Nanobody binding to a DUF2187 protein

The target is a DUF2187 domain-containing protein from Limosilactobacillus, or possibly one domain of it.

Target sequence: MADFEIGDIVKGKKFGPLEHEFSGVVEKVYTNSIMVSIQDFDPSDKSGVNELNGRAVIRQKEAKMVKAVPREEKKDDEETAEDAKSSKKS

Starting nanobody (VHH) sequence: QVQLQESGGGLVQAGGSLRLSCVASGRISDSTVTVWFRQAPGKERKFVAAISPQGITLAESVKGRFTISRDNAKNTVHLQMNSLKPEDTAVYYCHSFDFGTLEEYWGKGTQVTVSS

Predicted complex (target, then binder):
Amino acid sequence: MADFEIGDIVKGKKFGPLEHEFSGVVEKVYTNSIMVSIQDFDPSDKSGVNELNGRAVIRQKEAKMVKAVPREEKKDDEETAEDAKSSKKS
Amino acid sequence: QVQLQESGGGLVQAGGSLRLSCVASGRISDSTVTVWFRQAPGKERKFVAAISPQGITLAESVKGRFTISRDNAKNTVHLQMNSLKPEDTAVYYCHSFDFGTLEEYWGKGTQVTVSS
Repeated sequence: MADFEIGDIVKGKKFGPLEHEFSGVVEKVYTNSIMVSIQDFDPSDKSGVNELNGRAVIRQKEAKMVKAVPREEKKDDEETAEDAKSSKKS
Repeated sequence: QVQLQESGGGLVQAGGSLRLSCVASGRISDSTVTVWFRQAPGKERKFVAAISPQGITLAESVKGRFTISRDNAKNTVHLQMNSLKPEDTAVYYCHSFDFGTLEEYWGKGTQVTVSS
């Protein structure tokens, strides 16, 4: 699953008032889009970033993964990492 | 490798304040973003705040209550948490990412517990 998670570092194409690619941190994940806190951008785009209030909602298919945070297994039951529970669930 | 260490967590009454610190053990470049996340038991990790030389972002749920700052001389990022609510109870941890080297660094987390 090439899904994004909160905390992933991603790169976006030029977007709205921005003339260049930008990078940032995923704040929220929606069904088909992600909200990105813009953190690295061409200095010439500073005013555009301010106009966007530092955030862009971009389509997941238009985002590129730069660095994924570690993925945790997501189950109905919590999973412990310790073998003492050995209750490594489904 | 750079390591991050969080501190400042603890038990506090609702309405109280805590100041978290994220201290880097090595030098962090000006190309670095530092992010605070939090995670409560059985819940998904949530974004809290990010800071870099380019700017600050706060999650909507904490705007007006939390502030984030960076002390470059000490390689430290602070998260000032005011007007705390029981819903803020979580392990808070920091990450740093250097956009120039593409390296990522992790903290182990600090527990914040807000009692009603």

The site spans strand residues such as target G7, I9, V25, S37, Q39, R55 and K67, with F41, V69 and P70 in loops and K46 and V49 in helical structure. Numbering runs sequentially along each chain, and residues belong to the nanobody unless marked as the target's. All structures and outcomes here are model-based predictions, untested by experiment. Each mutant is built from and compared with the parent sequence, meaning the best design so far.

1. Q: If L58Y/F99Y is made, would you expect a stronger or weaker binder? A: Far weaker, by prediction. In the parent sequence, the L58 backbone in CDR2 hydrogen-bonds to target R55, and F99 in CDR3 rests against target I9, S23, Q39 and D40. The mutant cannot be placed reliably on the target, so its contacts are unknown and neither tyrosine can be singled out. Both changes are dropped.

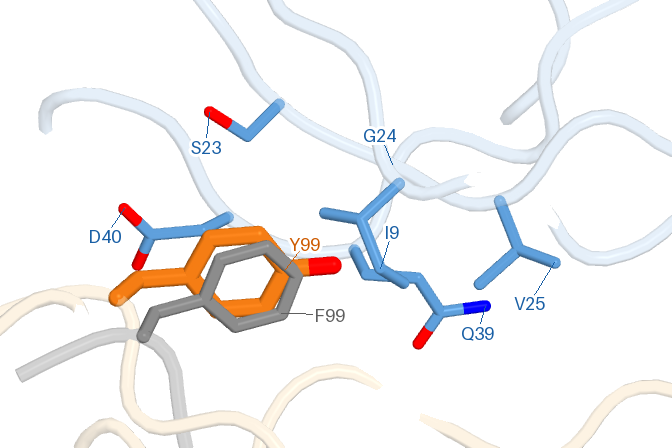
F99Y beside target I9, S23, Q39 and D40, with the old side chain gray, the new one orange and target residues blue. Throughout, dashed lines are the polar contacts of just the one model drawn; the text follows the consensus of the predictions, so the two can differ.

2. Q: After F97L/L102M, does predicted binding go down? A: Yes, sharply. In CDR3, F97 lies against target I9, V66 and K67, while L102 only grazes target V66. No dependable binding arrangement emerges for the mutant. Losing a broad aromatic face on this largely nonpolar patch is a plausible cause, though the methionine may contribute. The parent sequence stays.

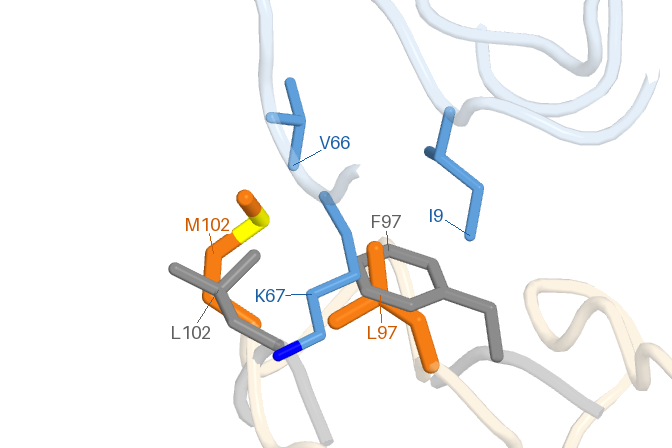
F97L/L102M with target I9, V66 and K67.

3. Q: What is the net effect on binding when the parent sequence receives I51N/S52R? A: A large predicted loss. In CDR2, I51 brushes target Q39 and S52 hydrogen-bonds to it. The mutant's placement is uncertain, but arginine may be too bulky for the serine's space, and asparagine may disturb the packing that supports the loop. Neither is kept.

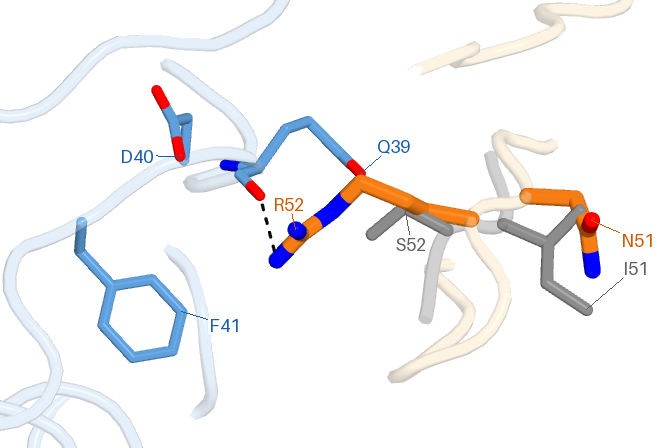
I51N/S52R with target Q39, D40 and F41.

4. Q: What does T32S/E104Y do to the strength of the complex? A: It is predicted to strengthen it. Position 32 in CDR1 has no lasting target contact either way. In CDR3, E104 lies against target K67 alone, whereas Y104 meets target I9, K67, A68 and V69 and hydrogen-bonds to the target G7 backbone. A ring that covers nonpolar surface and carries a hydroxyl probably explains the gain, even though framework F47 loses target V25 and W106 loses target V69. Both changes enter the parent sequence.

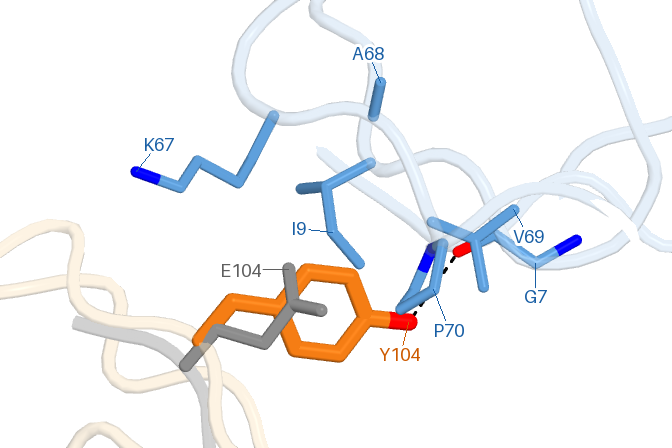
E104Y with target G7, I9, K67, A68 and V69.

5. Q: What is the predicted binding consequence of P53E/L58P? A: Negligible. CDR2 position 53 makes no steady contact before or after. P58 keeps the hydrogen bond to target R55, which uses the nanobody backbone and so need not depend on leucine. Framework K63 no longer sits near the like charge of target R55, but no clear benefit follows. The parent sequence is retained.

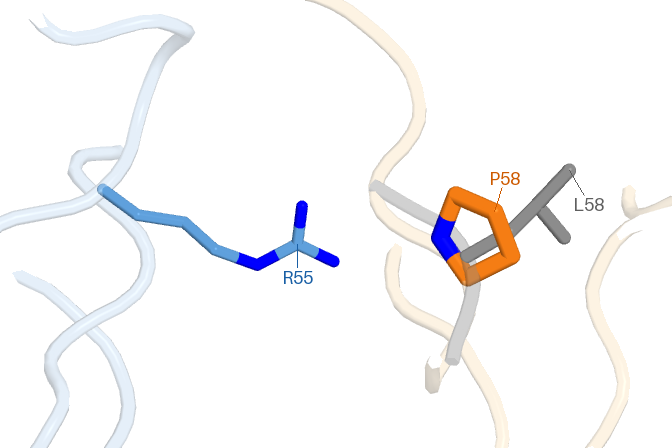
L58P with target R55.

6. Q: With G55I/I56T, would you call the result a stronger or weaker binder? A: Far stronger, as modelled. In CDR2, G55 hardly reaches target Q39, while I55 packs against target Q39 and F41, plausibly filling space that glycine leaves empty. Position 56 has no steady contact in either form. Q54 gains hydrogen bonds to target D40 and the target F41 backbone, and F47 replaces T57 in packing against target S37. Isoleucine is the likelier contributor, though it is not tested alone. Both changes carry forward.

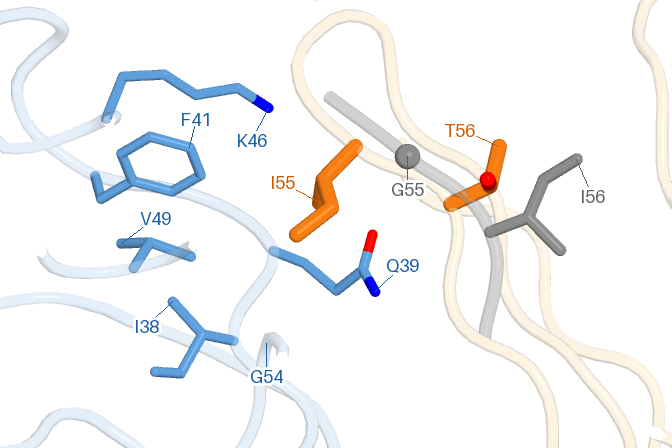
G55I/I56T with target Q39, F41, K46 and V49.

7. Q: Does binding fall after A50V/S52T/A59G? A: Yes, a steep fall is predicted. Among these CDR2 residues, V50 now presses on target Q39, T52 keeps a hydrogen bond to that residue but loses the one to its backbone, and position 59 remains peripheral. V33 loses target V25, and framework F37 loses target I6 and G7. Added branching may crowd the interface and shift the nanobody, outweighing a salt bridge gained between R45 and target E5. The changes are discarded.

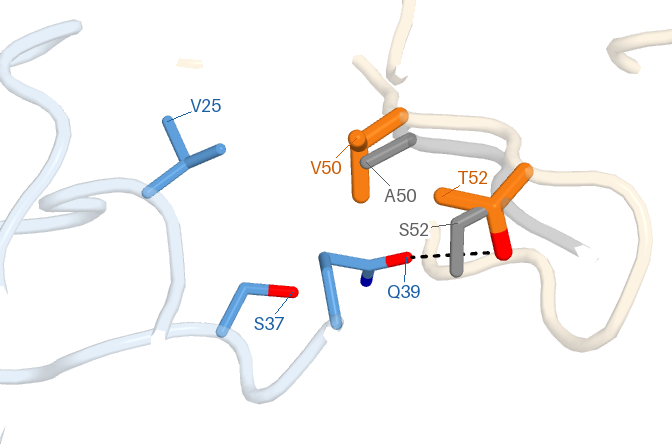
A50V/S52T with target V25, S37 and Q39.

8. Q: What net effect on binding does D30S/V33T/L58P have? A: A predicted gain. In CDR1, position 30 still has no steady contact, and T33 keeps valine's contact with target Q39 while giving up target V25. P58 preserves the backbone bond to target R55, and Q54 loses its bond to target D40. These contacts do not explain the improvement. All three changes join the parent sequence.

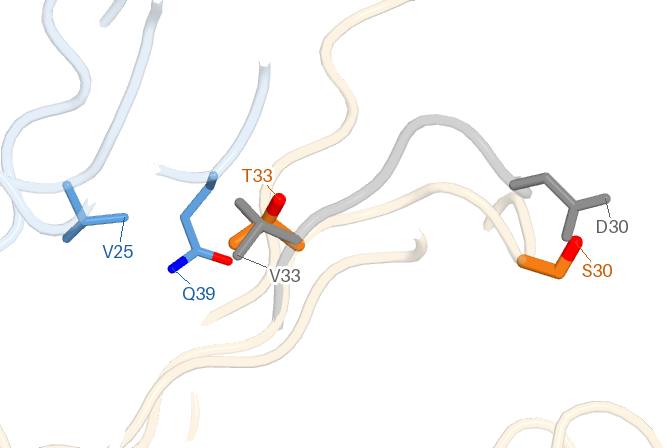
D30S/V33T with target V25 and Q39.

9. Q: What does I55T/F97S do to the strength of the complex? A: It greatly weakens it in the prediction. T55 still meets target Q39 and F41, but S97 only skims target I9, where phenylalanine covers target I9, V66 and K67. Hydrogen bonds from Q54 to target K46 and from Y104 to target G7 also disappear. The missing ring is the likelier cause, and gains such as a salt bridge from E60 to target R55 do not compensate. The parent sequence stands.

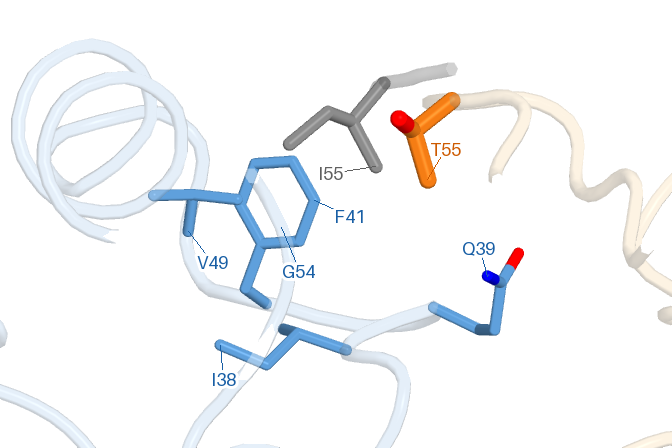
I55T with target Q39, F41, V49 and G54.

10. Q: Which word describes the expected binding consequence of T33V/I55P? A: Decline, and a large one. V33 regains target V25, but P55 loses isoleucine's hold on target Q39 and F41. S52 loses its backbone bond to target Q39, and Q54 its bond to the target F41 backbone, while T56 and T57 form new bonds. This suggests that proline reshapes CDR2 unfavorably. Neither change is adopted.

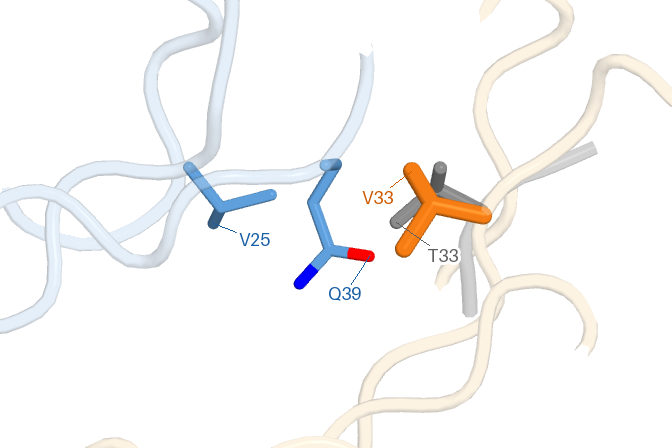
T33V with target V25 and Q39.

11. Q: If T33Q/H95K/Y104F is made, is the binder stronger or weaker? A: It is predicted to be much weaker. Q33 still meets target Q39, and CDR3 position 95 still just grazes target V69. F104 retains much of tyrosine's packing but, lacking the hydroxyl, loses the bond to target G7. F99 also leaves target S23 and D40. The lost bond may matter, although the other changes could share the blame. The mutant is set aside.

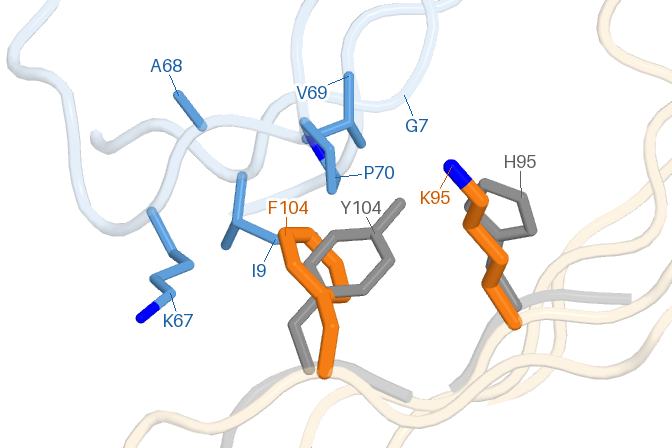
H95K/Y104F with target G7, I9, K67 and V69.

12. Q: Is binding reduced after T33V/I55F/Y104D? A: Yes, computed binding drops greatly. V33 recovers target V25, while F55 lies against target V49 and G54 instead of target Q39 and F41, perhaps because its ring fits isoleucine's space poorly. D104 forms a salt bridge with target K67 but gives up target G7, I9, V69 and P70. Charge pairing appears insufficient to offset these losses. The parent sequence is unchanged.

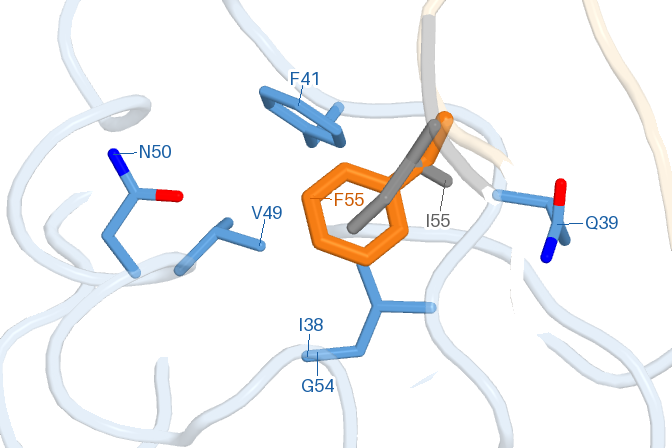
I55F with target Q39, F41, V49 and G54.

13. Q: What is the net effect on binding of I55Q/P58L/Y104E? A: A heavy loss is predicted. The polar Q55 keeps target Q39 but loses the aromatic target F41, and L58 preserves the backbone bond to target R55. Of tyrosine's partners, E104 retains only target K67. Reduced nonpolar packing in both loops probably contributes, despite new contacts of H95 with target I9 and W106 with target V69. Nothing carries forward.

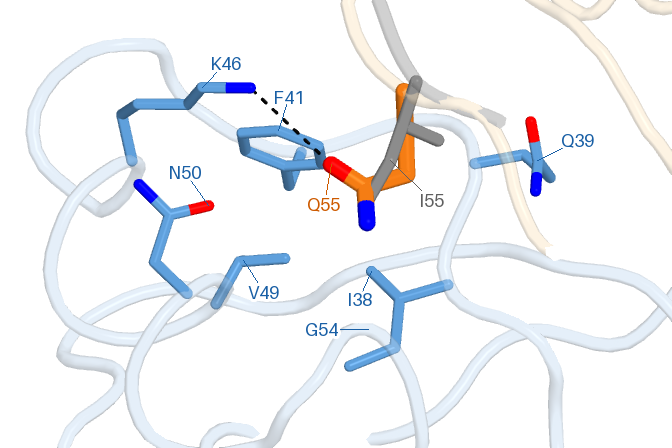
I55Q with target Q39, F41, K46 and V49.

14. Q: How does S52A/F97Y affect the strength of the complex? A: It weakens the modelled complex. Y97 covers target I9, V66 and K67 just as phenylalanine does. A52 touches target Q39 without any of serine's hydrogen bonds, and T57 loses its bonds to target S37 and Q39, although T33 gains one to target Q39. The disrupted polar network points toward S52A, without clearing F97Y. Both are dropped.

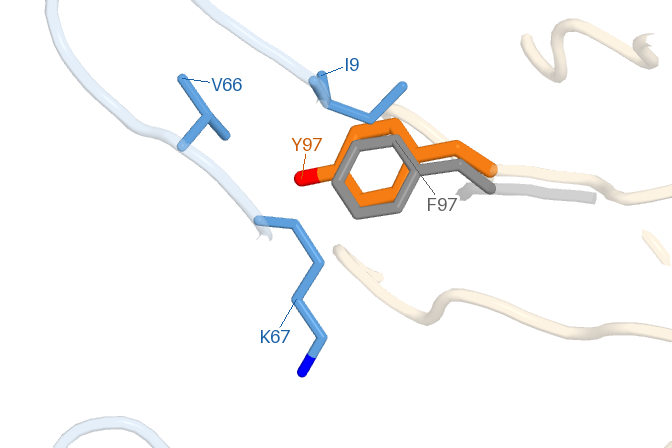
F97Y with target I9, V66 and K67.

15. Q: In brief, what is the predicted binding consequence of P58V/A59V/Y104F? A: A steep decline. V58 loses the backbone bond to target R55, V59 only brushes target E27, and F104 again packs without bonding to target G7. Losing anchors in both CDR2 and CDR3 may explain the result, which a salt bridge from R45 to target E5 does not rescue. The parent sequence remains.

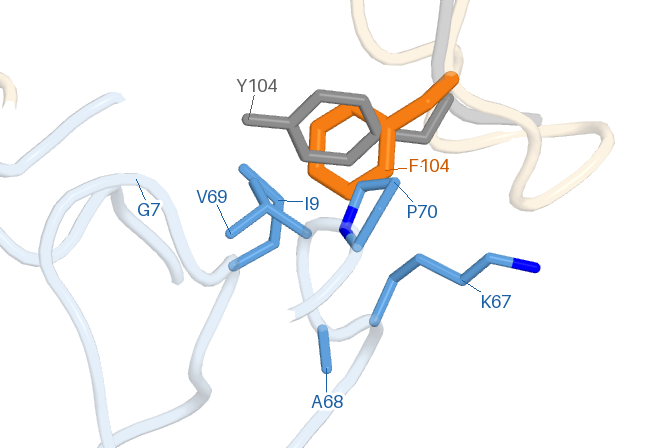
Y104F with target G7, I9, K67, A68 and V69.

16. Q: Would S30N/Y104A give a stronger or weaker binder? A: Weaker, by prediction. Position 30 has no persistent contact either way. The small A104 reaches only target K67, losing tyrosine's wider packing and its bond to target G7, which is the probable cause. The penalty is milder than in either F104 mutant, hinting that their accompanying changes also matter. Neither change is kept.

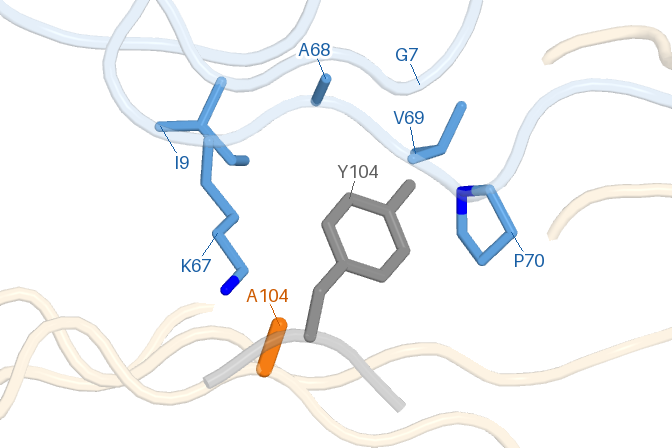
Y104A with target G7, I9, K67, V69 and P70.

17. Q: After T33H/V35S/A59Y, does binding go down? A: Yes, it is expected to drop sharply. In the parent sequence, T33 meets target Q39, V35 in CDR1 meets target V25, and A59 lightly touches target E27 and R55. The mutant yields no trustworthy placement. Crowding by the new rings or loss of valine's nonpolar contact could be responsible. The parent sequence stays.

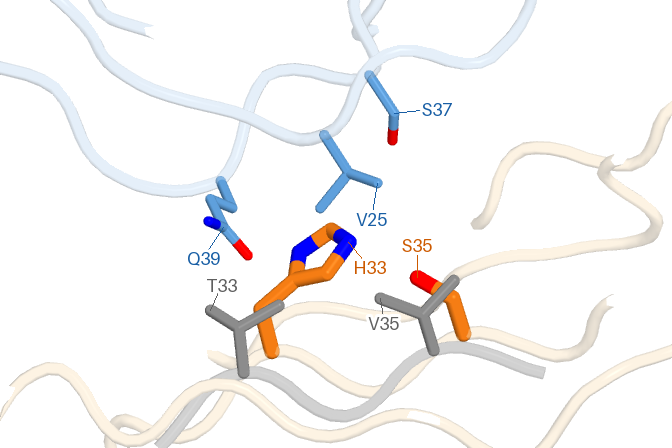
T33H/V35S with target V25, S37 and Q39.

18. Q: What net effect on binding follows from I55M/P58I/A59I? A: A predicted loss. M55 touches target V49 in place of target Q39 and F41. I58 keeps the backbone bond to target R55, I59 rests against target E27, and R45 gains a salt bridge with target E5. The lost contacts are at position 55, suggesting that shape matters there as well as hydrophobicity. The changes are not adopted.

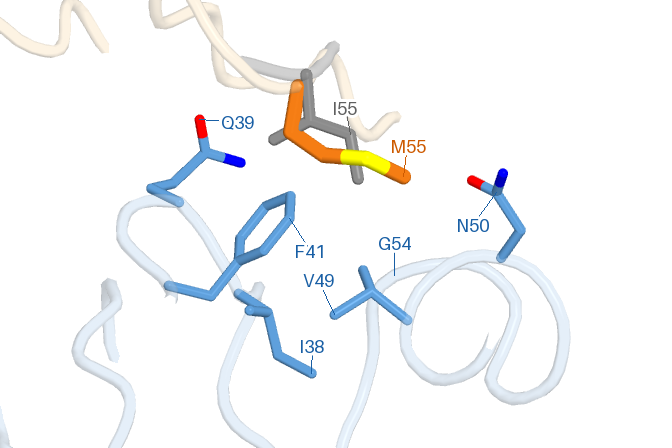
I55M with target Q39, F41 and V49.

19. Q: What does A50K/Y104L do to the strength of the complex? A: It is predicted to weaken it greatly. A50 sits just within reach of target S37 and Q39, where a long, charged lysine may not fit. Leucine lacks the ring and hydroxyl with which Y104 spans target I9, K67, V69 and P70 and bonds to target G7. With no reliable model of this complex, both explanations are tentative. The mutant is discarded.

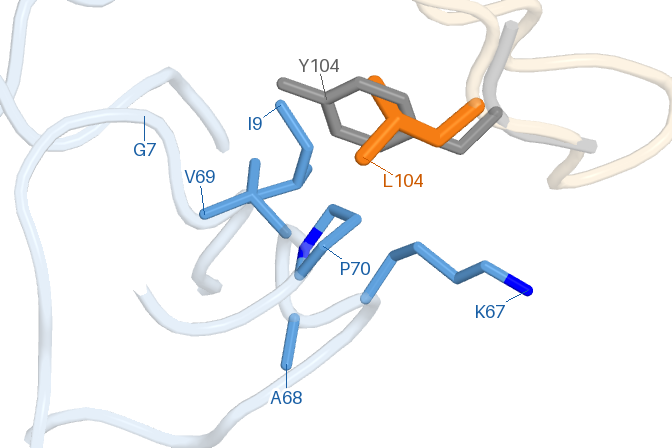
Y104L with target G7, I9, K67, V69 and P70.

The best design overall is mutant 8, which carries D30S/T32S/V33T/G55I/I56T/L58P/E104Y. It is predicted to bind far better than the starting nanobody, and its interface is modelled with confidence.

Final sequence: QVQLQESGGGLVQAGGSLRLSCVASGRISSSSTTVWFRQAPGKERKFVAAISPQITTPAESVKGRFTISRDNAKNTVHLQMNSLKPEDTAVYYCHSFDFGTLEYYWGKGTQVTVSS

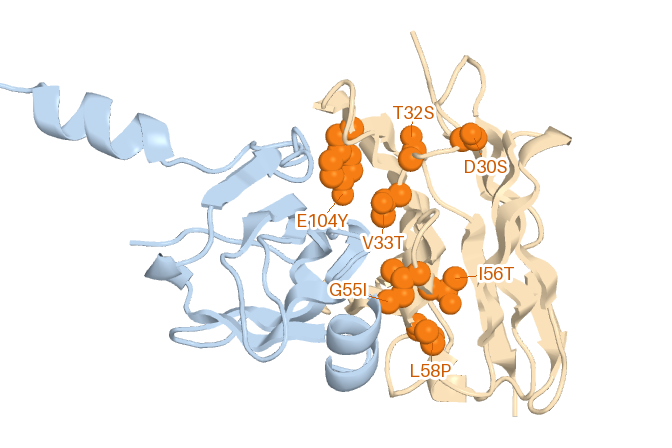
The whole final complex, with the target pale blue, the nanobody pale orange and side chains that differ from the start as orange spheres.

Against this target, the predictions favor an aromatic CDR3: F97 over target I9, V66 and K67, F99 over target I9, S23 and D40, and a tyrosine at 104 that packs along target I9, K67, V69 and P70 while bonding to the target G7 backbone. In CDR2 they favor isoleucine at 55 against target Q39 and F41, surrounded by hydrogen bonds from the small S52 to target Q39, from Q54 to target F41 and K46, and from T57 to target S37 and Q39. Position 58 holds target R55 through its backbone and accepts leucine or proline. Compact T33 and V35 meet target Q39 and V25 respectively, and framework F37, R45, F47 and W106 complete the surface.

The predictions disfavor mutants that remove the ring at 97, replace Y104 or I55, enlarge positions 50 or 52, or strip the hydroxyl from S52, and an added salt bridge does not make up for lost packing and hydrogen bonds. Because every mutant combines changes, these preferences for individual positions remain inferences.